Target, an ester cyclase from Actinomycetes: MTQATELYDKWIRAWNGEMDLIDEIISPDFHFHPTNEESGEDYSGRDGVRKMITSSRTLFTPITFSIEIDPIIQGDLLAARWIGEGQYAGGFPGATAEPGTRVRFSAIDILRFKDGKFIEYWHNADDLTFMSSIGAVSFNG

Starting binder, a nanobody (VHH) of 114 residues: QVQLQESGGGLVQAGGSLRLSCAASGSTDDLLFRGWYRQAPGKQREFVAISWLYLAEYAGSVKGRFTISRDNAKNTVYLQMNSLEPEDTAVYYCNVGKLGEQYWGQGTQVTVSA

Co-folded model of the target and the binder:
């Protein structure tokens, strides 16, 4: 197992609740690149990663993240595909689904690593599948 | 616990722009959602935009014309409304909160004349 692959395994373990790993695998200089800059949420540094994970996990009771396609590594970049599976916690504004509704969605992570830690993160999730599954959006209406 | 103050509404001609603001005060450290809804006369309140995590999602009728954004230092969420149409006329409501706990502003009127 390469050093980058070991980092990514720990990244997924952190997303599954092992938050103590954040100090080990995340650079203090970590920077997240959102697809929409206007949202303004600051996910920089270790505290930013903790906030991203904890805020995301609040939507579910429970959620499990698992690697679907093992990391592809080129140079100092890693890309991987994962699946999130769990149950909706309820309370999302405008959603019509009941708490406990099963959800399953996928995403691709792109991470840059340096000196044994992740320093940059690009992320695209199938958030439309997730939001549709809880009735928070509709295509026809 | 959370108080909202909306501003920026008014009268504008079709094709114009407005920027709505919603300043939040009180227990704001753990807010998870920030969004906008609107209600036209004789209509039900409808979703306009939501910001959550790194996501922004829009109602289909405003996508491409409206942009939600925020200033974390001022605890303020914005709605930039461009290319306004008479059909955008409504009272606009700010909505913020966390899972299962939401707060609403009193609303600000936007009127778009032909």
């Amino acid at each position: 197992m390469t050093q980058a692959t070991e980092l990514y395994d720990k990244w997924i373990r952190a997303w599954n609740g092992e938050m103590d790993l954040i100090d080990e695998i995340i650079s203090p200089d970590f920077h997240f690149h959102p697809t929409n800059e206007e949202s303004g949420e600051d996910y920089s540094g270790r505290d930013g990663v903790r906030k991203m994970i904890t805020s995301s996990r609040t939507l579910f009771t429970p959620i499990t993240f698992s690697i679907e396609i093992d990391p592809i590594i080129q140079g100092d970049l890693l890309a991987a595909r994962w699946i999130g599976e769990g149950q909706y916690a309820g309370g999302f504004p405008g959603a019509t689904a009941e708490p406990g509704t099963r959800v399953r969605f996928s995403a691709i992570d792109i991470l840059r690593f340096k000196d044994g830690k992740f320093i940059e993160y690009w992320h695209n999730a199938d958030d439309l599948t997730f939001m549709s599954s809880i009735g928070a959006v509709s295509f026809n209406g | 616990q959370v108080q909202l103050q909306e501003s920026g509404g008014g009268l504008v001609q079709a094709g114009g722009s407005l920027r709505l603001s919603c300043a939040a005060s009180g227990s704001t450290d753990d807010l998870l959602f920030r969004g906008w809804y609107r209600q036209a006369p004789g209509k039900q309140r409808e979703f306009v935009a939501i910001s959550w995590l790194y996501l922004a999602e829009y109602a289909g009728s405003v996508k491409g014309r409206f942009t939600i954004s925020r200033d974390n230092a001022k605890n303020t969420v914005y709605l930039q409304m461009n290319s306004l149409e008479p059909e955008d006329t409504a009272v606009y409501y700010c909505n913020v909160g966390k899972l299962g706990e939401q707060y609403w502003g009193q609303g600000t009127q936007v009127t778009v004349s032909a």

Residues are numbered sequentially along each chain, without an antibody scheme. All structures and binding effects here are computed, and none has been tested by experiment.

The site spans target loops, helices and a strand. Binder Phe33 in CDR1, along with Ile50 and Trp52 in CDR2, covers the target's nonpolar Phe92–Pro93 loop. CDR2 also reaches target Phe32, Ser55, Ser56, Leu59, His123 and Asp127, while the framework lies along the polar Glu38–Glu41 loop. The starting binder is the first lead.

## Round 1

Where Leu53Phe/Tyr54Gln/Leu55Ile/Gly100Asn is introduced, predicted affinity is about preserved. In CDR2, Phe53 leaves target Ser55 and Ser56 for Phe32, Tyr43, Met52 and His123, while Gln54 trades aromatic packing for hydrogen bonds to target Thr35. Ile55 keeps the contact with target Asp127, but Asn100 in CDR3 loses the backbone hydrogen bond to target Gly91. Gains and losses may cancel, and the lead is unchanged.

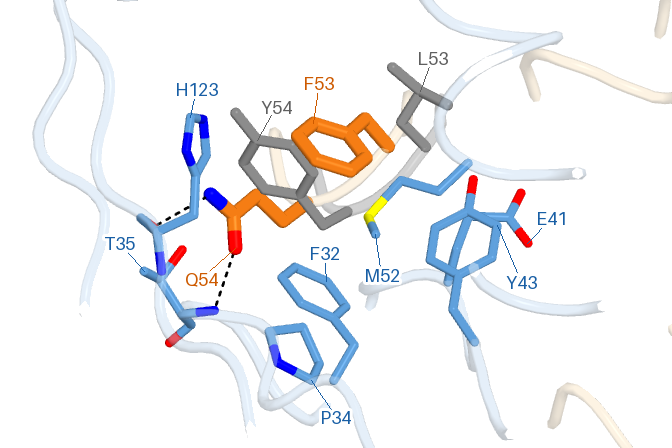
Tyr54Gln and Leu53Phe near target Phe32, Thr35, Tyr43 and His123, with old side chains gray, new ones orange and target residues blue. Each close-up shows one of several predicted models, with close polar atoms joined by dashes; the text goes by what most predictions agree on, which may be fewer bonds.

## Round 2

The predicted change in binding for Phe33Trp is a decrease. Binder Phe33 lies against target Phe92 and Pro93, and the tryptophan variant cannot be placed reliably on the target. The larger indole may not fit this spot, so phenylalanine stays.

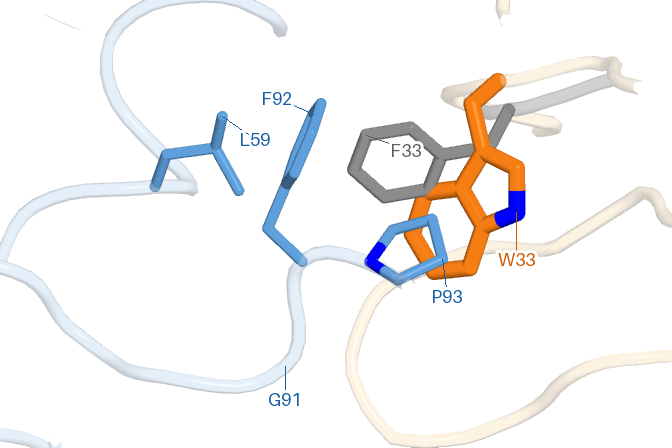
Phe33Trp beside target Leu59, Gly91, Phe92 and Pro93.

## Round 3

Leu53Gln/Glu57Asn in CDR2 has a roughly neutral influence on predicted binding. Gln53 hydrogen-bonds to target Ser55 and Ser56, where leucine only packed, and Asn57 swaps contact with target Met131 for a hydrogen bond to the Ala136 backbone. Possibly offsetting this, the binder loses its Phe33 contact with target Phe92 and its Gly100 bond to target Gly91. The pair is not kept.

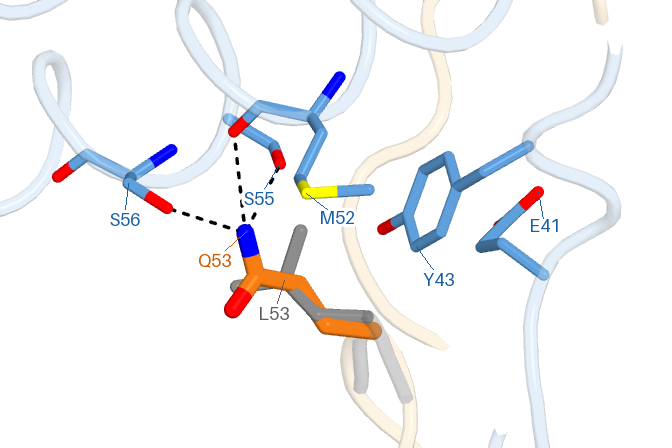
Leu53Gln among target Glu41, Tyr43, Met52, Ser55 and Ser56.

## Round 4

Adding Leu53Gln alone should make binding little different. The amide again bonds to both target serines and the Met52 backbone, and the residue's main chain pairs with target Glu41. Binder Arg34 gains a salt bridge to Glu41, but packing on target Phe92 and Met131 is reduced. The new polar bonds may only repay the cost of shedding water and losing nonpolar contact. The lead stands.

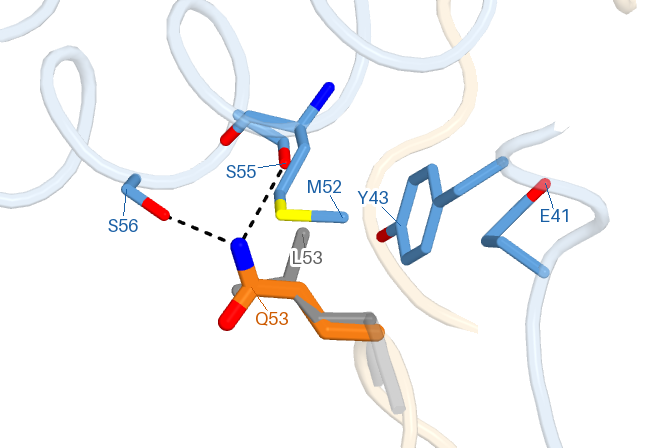
Leu53Gln with target Ser55 and Ser56, alongside Glu41, Tyr43 and Met52.

## Round 5

Carrying Phe33Trp/Ser51Trp/Tyr58His/Gly100Ala, the binder is probably much weaker than the current lead. No dependable complex emerges. Binder Ser51 and Tyr58 only grazed target Ser39 and Asn36, while Gly100 bonded to target Gly91. Phe33Trp is already unfavorable alone, and a second indole may add crowding, though each mutation's share is unknown. All four are dropped.

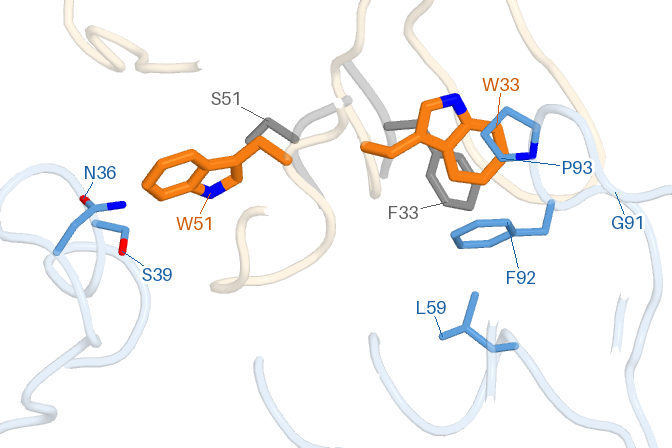
Phe33Trp and Ser51Trp near target Asn36, Ser39, Phe92 and Pro93.

## Round 6

The Phe33Trp/Trp52Tyr variant is predicted to bind less tightly than the current lead. Both binder positions originally touch target Phe92, with Trp52 also reaching Leu59 and Phe130. The variant's placement is uncertain, so shrinking one ring does not appear to compensate for enlarging the other. The pair is set aside.

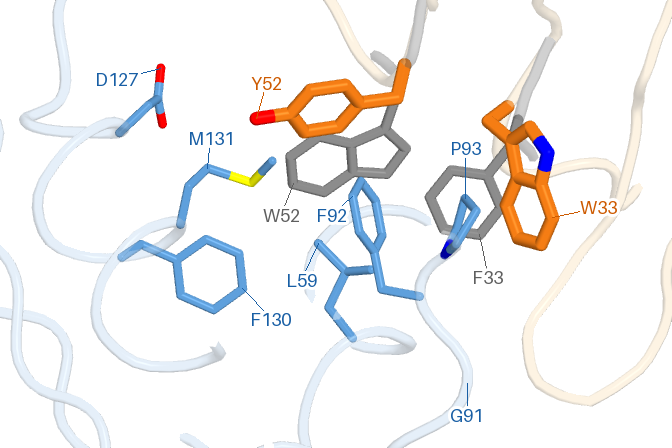
Trp52Tyr and Phe33Trp with target Leu59, Phe92, Pro93 and Phe130.

## Round 7

With Phe33Trp/Leu53Phe/Ala56Tyr/Glu57Lys, predicted affinity slips. The mutations add bulk near target Pro93, Ser55 and Asn36 and reverse a charge beside target Met131. There is no reliable structure to interpret, but Phe33Trp could account for the decline by itself. None is retained.

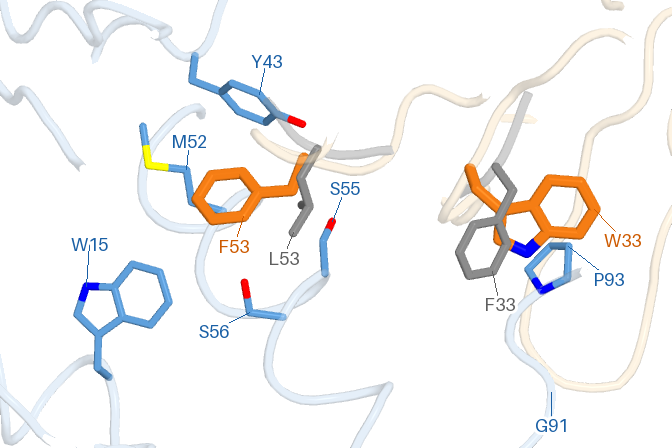
Leu53Phe and Phe33Trp near target Tyr43, Met52, Ser55 and Pro93.

## Round 8

For Leu32Phe/Trp52Tyr/Tyr54Leu/Ala56Gly, the computed effect is a decrease in binding. The binder's new Phe32 reaches target Leu59, Tyr52 keeps tryptophan's partners, and the Gly56 backbone bonds to target Asp127. Leu54 packs among target Trp15, Phe32, Met52 and His123 but cannot make tyrosine's hydrogen bond to His123. Binder Ile50 also loses target Pro93, and Arg70 its bond to target Ser39. These losses may outweigh the added packing, and the lead is unchanged.

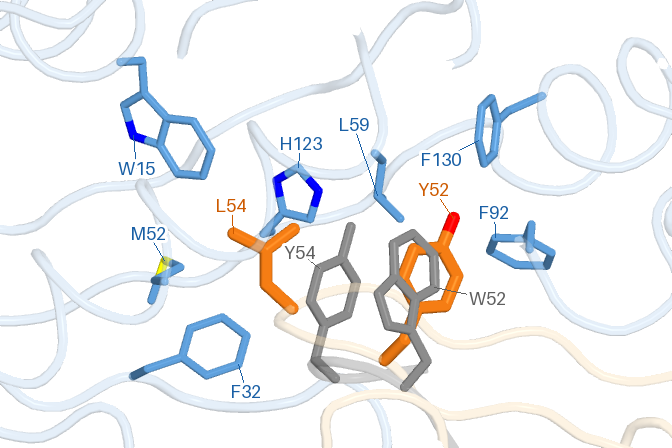
Tyr54Leu and Trp52Tyr with target Trp15, Phe32, Leu59, Phe92 and His123.

## Round 9

Leu32Ile/Trp52Tyr/Leu53Gln/Tyr54Met, spanning CDR1 and CDR2, favors binding in the prediction. Ile32 settles against target Ser55 and Thr58, which leucine only brushed. Tyr52 keeps target Leu59 and Phe92 and adds a hydrogen bond to the Ser55 backbone, while Gln53 makes its familiar bonds. Flexible Met54 gives up target His123 and lies across Phe32, Pro34, Gly40, Glu41 and Tyr43. Binder Arg34 bridges to target Glu41, though it also nears the like-charged Lys51.

Since Leu53Gln alone is neutral, the gain presumably involves the other mutations, separately or together. All four enter the current lead.

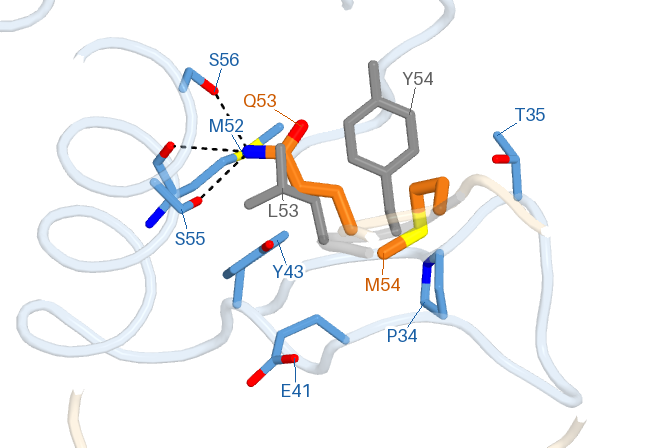
Tyr54Met and Leu53Gln among target Pro34, Glu41, Tyr43, Ser55 and Ser56.

## Round 10

Adding Ile32Gln/Met54Thr/Glu57Gly/Gln102Thr should make binding much weaker. The variant has no trustworthy placement. Polar Gln32 replaces the packing on target Ser55 and Thr58, short Thr54 probably cannot span methionine's surface, and Gly57 removes the side chain touching target Val137. Binder Gln102 had only marginal contact with target Pro93. Lost packing is a plausible cause, and the set is discarded.

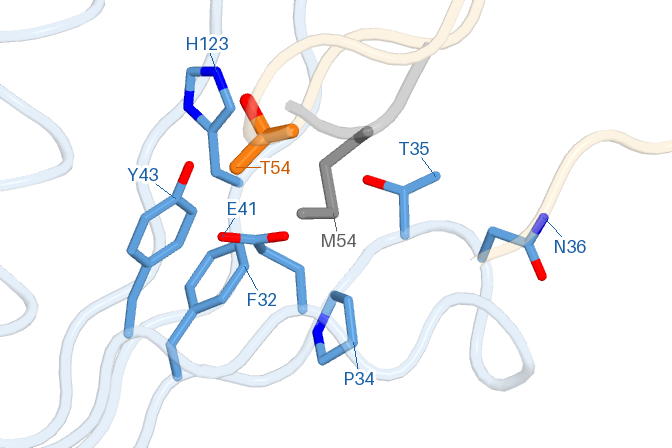
Met54Thr with target Phe32, Pro34, Glu41 and Tyr43.

## Round 11

With Ile32Leu/Met54Tyr/Leu55Arg/Lys98Gly, the binder is expected to be far weaker than the current lead. No reliable complex is obtained. Two mutations undo parts of round 9, and Lys98 in CDR3 has no steady target contact to lose. Arg55 might pair with target Asp127, but it also puts a long, charged group where leucine packed against Asp127 and Met131. The causes cannot be separated, and the lead stands.

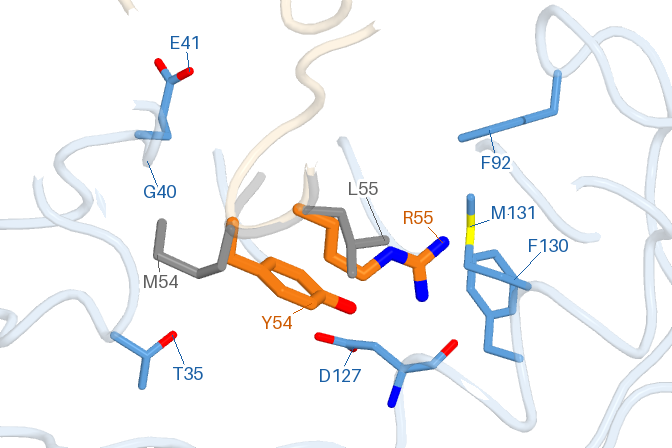
Met54Tyr and Leu55Arg, laid onto the earlier design's pose, near target Glu41, Asp127, Phe130 and Met131.

## Round 12

The modeled complex with the Ile50Val variant is tighter than with the current lead. Valine, one carbon smaller, still touches target Pro93. Binder framework residue Phe47 now packs against target Pro93 and Gly94, and binder Glu57 regains target Met131. Trimming the side chain may let the target loop sit closer to the framework. Val50 is carried forward.

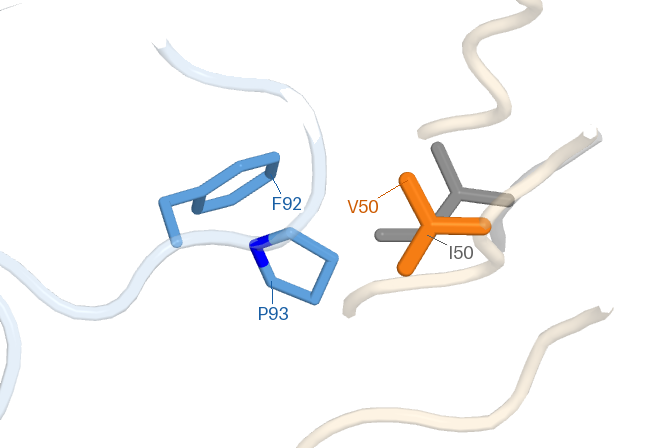
Ile50Val beside target Phe92 and Pro93.

## Round 13

Where Leu31Ile/Glu57Asn is introduced, predicted affinity climbs. Ile31 in CDR1 has no steady contact, whereas leucine skimmed target Glu41 and Lys51. Asn57 keeps target Met131, exchanges Val137 for Ala136, and hydrogen-bonds to the Pro93 backbone. A neutral amide can donate to a carbonyl as glutamate normally cannot, which may outweigh the binder's lost contacts with target Glu38 and Ser39. Neither mutation is isolated, however, and Asn57 gave no gain in round 3, where it bonded elsewhere. Both join the lead.

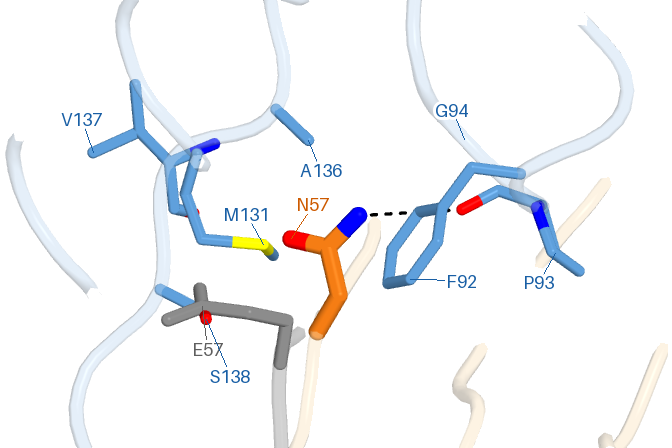
Glu57Asn near target Pro93, Met131, Ala136 and Val137.

## Round 14

The predicted result of Phe33Asn is a large decrease in binding. Binder Phe33 by now touches target Leu59, Phe92 and Pro93, and the small, polar asparagine holds none of them steadily. Together with round 2, this suggests that the patch needs a nonpolar ring of about phenylalanine's size. Phe33 stays.

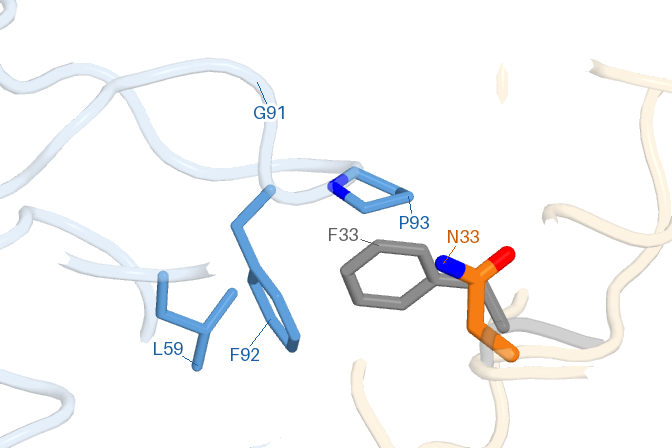
Phe33Asn with target Leu59, Gly91, Phe92 and Pro93.

## Round 15

Ile32Pro/Phe33Tyr/Tyr52Leu/Gln53Met in the binding loops strongly disfavors predicted binding. The variant cannot be positioned with any certainty. Proline may distort CDR1, and Tyr33 brings a hydroxyl to a nonpolar patch. Leu52 and Met53 lack the polar groups needed for side-chain hydrogen bonds to the target helix around Ser55. Any of these could contribute, and none is kept.

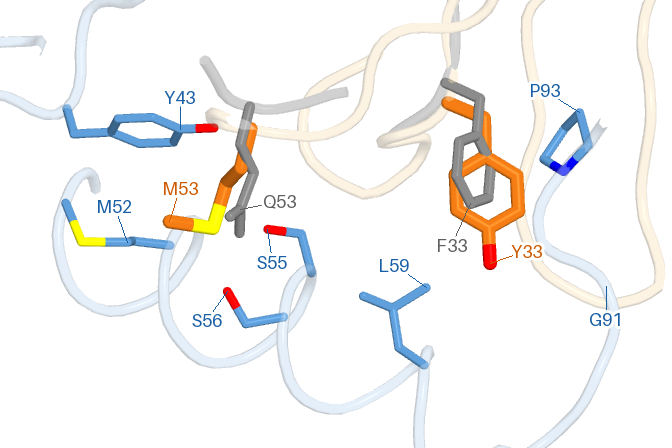
Gln53Met and Phe33Tyr near target Met52, Ser55, Ser56, Leu59 and Pro93.

## Round 16

Adding Tyr52Trp/Gln53Leu, which restores two starting residues, should make binding much weaker. Trp52 keeps the bond to the target Ser55 backbone and packs broadly, reaching Phe130. Leu53 fills roughly glutamine's place but loses its hydrogen bonds to target Glu41, Met52, Ser55 and Ser56, and binder Met54 shifts from target Tyr43 to His123. The missing bonds are a likely cause, though tryptophan's bulk may contribute. Leucine and glutamine were about equal in round 4, so their value may depend on their neighbors. The lead is unchanged.

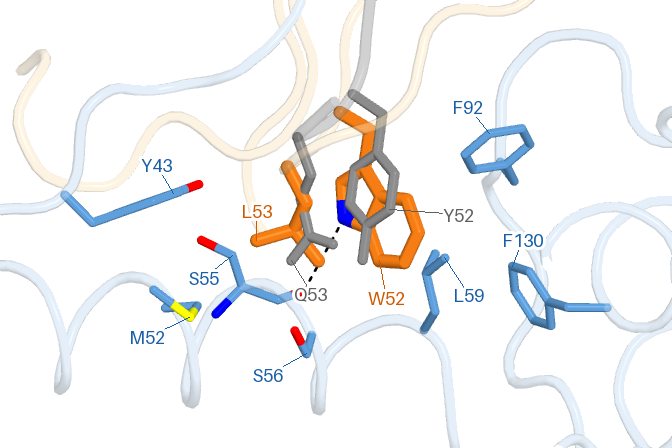
Gln53Leu and Tyr52Trp among target Tyr43, Ser55, Ser56, Leu59 and Phe92.

## Round 17

Carrying Ala56Leu, the binder is probably about as strong as the current lead. Leucine reaches target Glu38 and Ser39, where alanine had no steady contact, and binder Tyr37 and Val50 add packing on the target's Phe92–Pro93 loop. However, binder Phe33 loses target Leu59 and Phe92, and Gln53 its backbone bond to target Glu41. This looks like an even trade, and Ala56 stays.

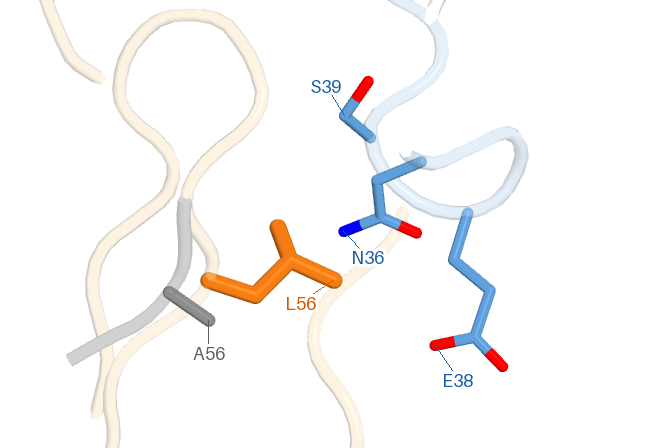
Ala56Leu beside target Asn36, Glu38 and Ser39.

## Round 18

The Tyr58His variant is predicted to bind about as tightly as the current lead. Neither side chain at this CDR2 position makes lasting contact with the target, which probably explains the indifference. Tyr58 is retained.

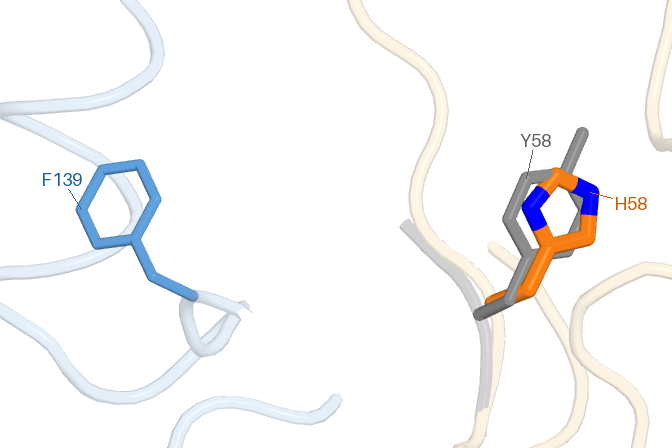
Tyr58His with target Phe139.

## What the target wants

The best design is the lead from round 13, Leu31Ile/Leu32Ile/Ile50Val/Trp52Tyr/Leu53Gln/Tyr54Met/Glu57Asn. It is predicted to bind far better than the starting nanobody, and its interface is modeled with confidence.

Final sequence: QVQLQESGGGLVQAGGSLRLSCAASGSTDDIIFRGWYRQAPGKQREFVAVSYQMLANYAGSVKGRFTISRDNAKNTVYLQMNSLEPEDTAVYYCNVGKLGEQYWGQGTQVTVSA

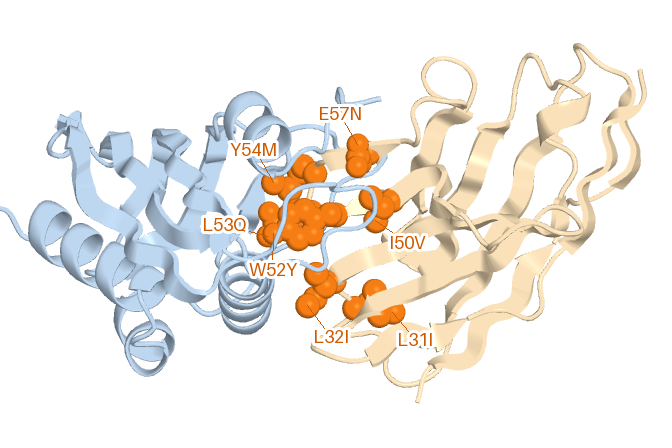
The whole final complex, with the target pale blue, the binder pale orange and side chains that differ from the start as orange spheres.

The predictions favor closely fitted nonpolar side chains around target Leu59, Phe92 and Pro93. The clearest evidence is for phenylalanine at binder position 33 and the compact valine at 50, with framework Phe47 alongside.

Along the target helix bearing Ser55 and Ser56, they favor packing combined with neutral hydrogen bonding, from binder Ile32, Tyr52 and Gln53. Flexible binder Met54 covers target Phe32, Pro34 and Tyr43, Leu55 rests against target Asp127, and Asn57 bonds to the target Pro93 backbone. These choices are supported as combinations. Binder Arg34 and Arg70, never mutated, supply positive charge for target Glu41.

The changes to avoid are tryptophan or asparagine at binder position 33, a joint return to Trp52 and Leu53 in the final design, and sets of mutations that disrupt positions 32 and 54 together. Positions 56 and 58 tolerate leucine and histidine, respectively, with no predicted gain.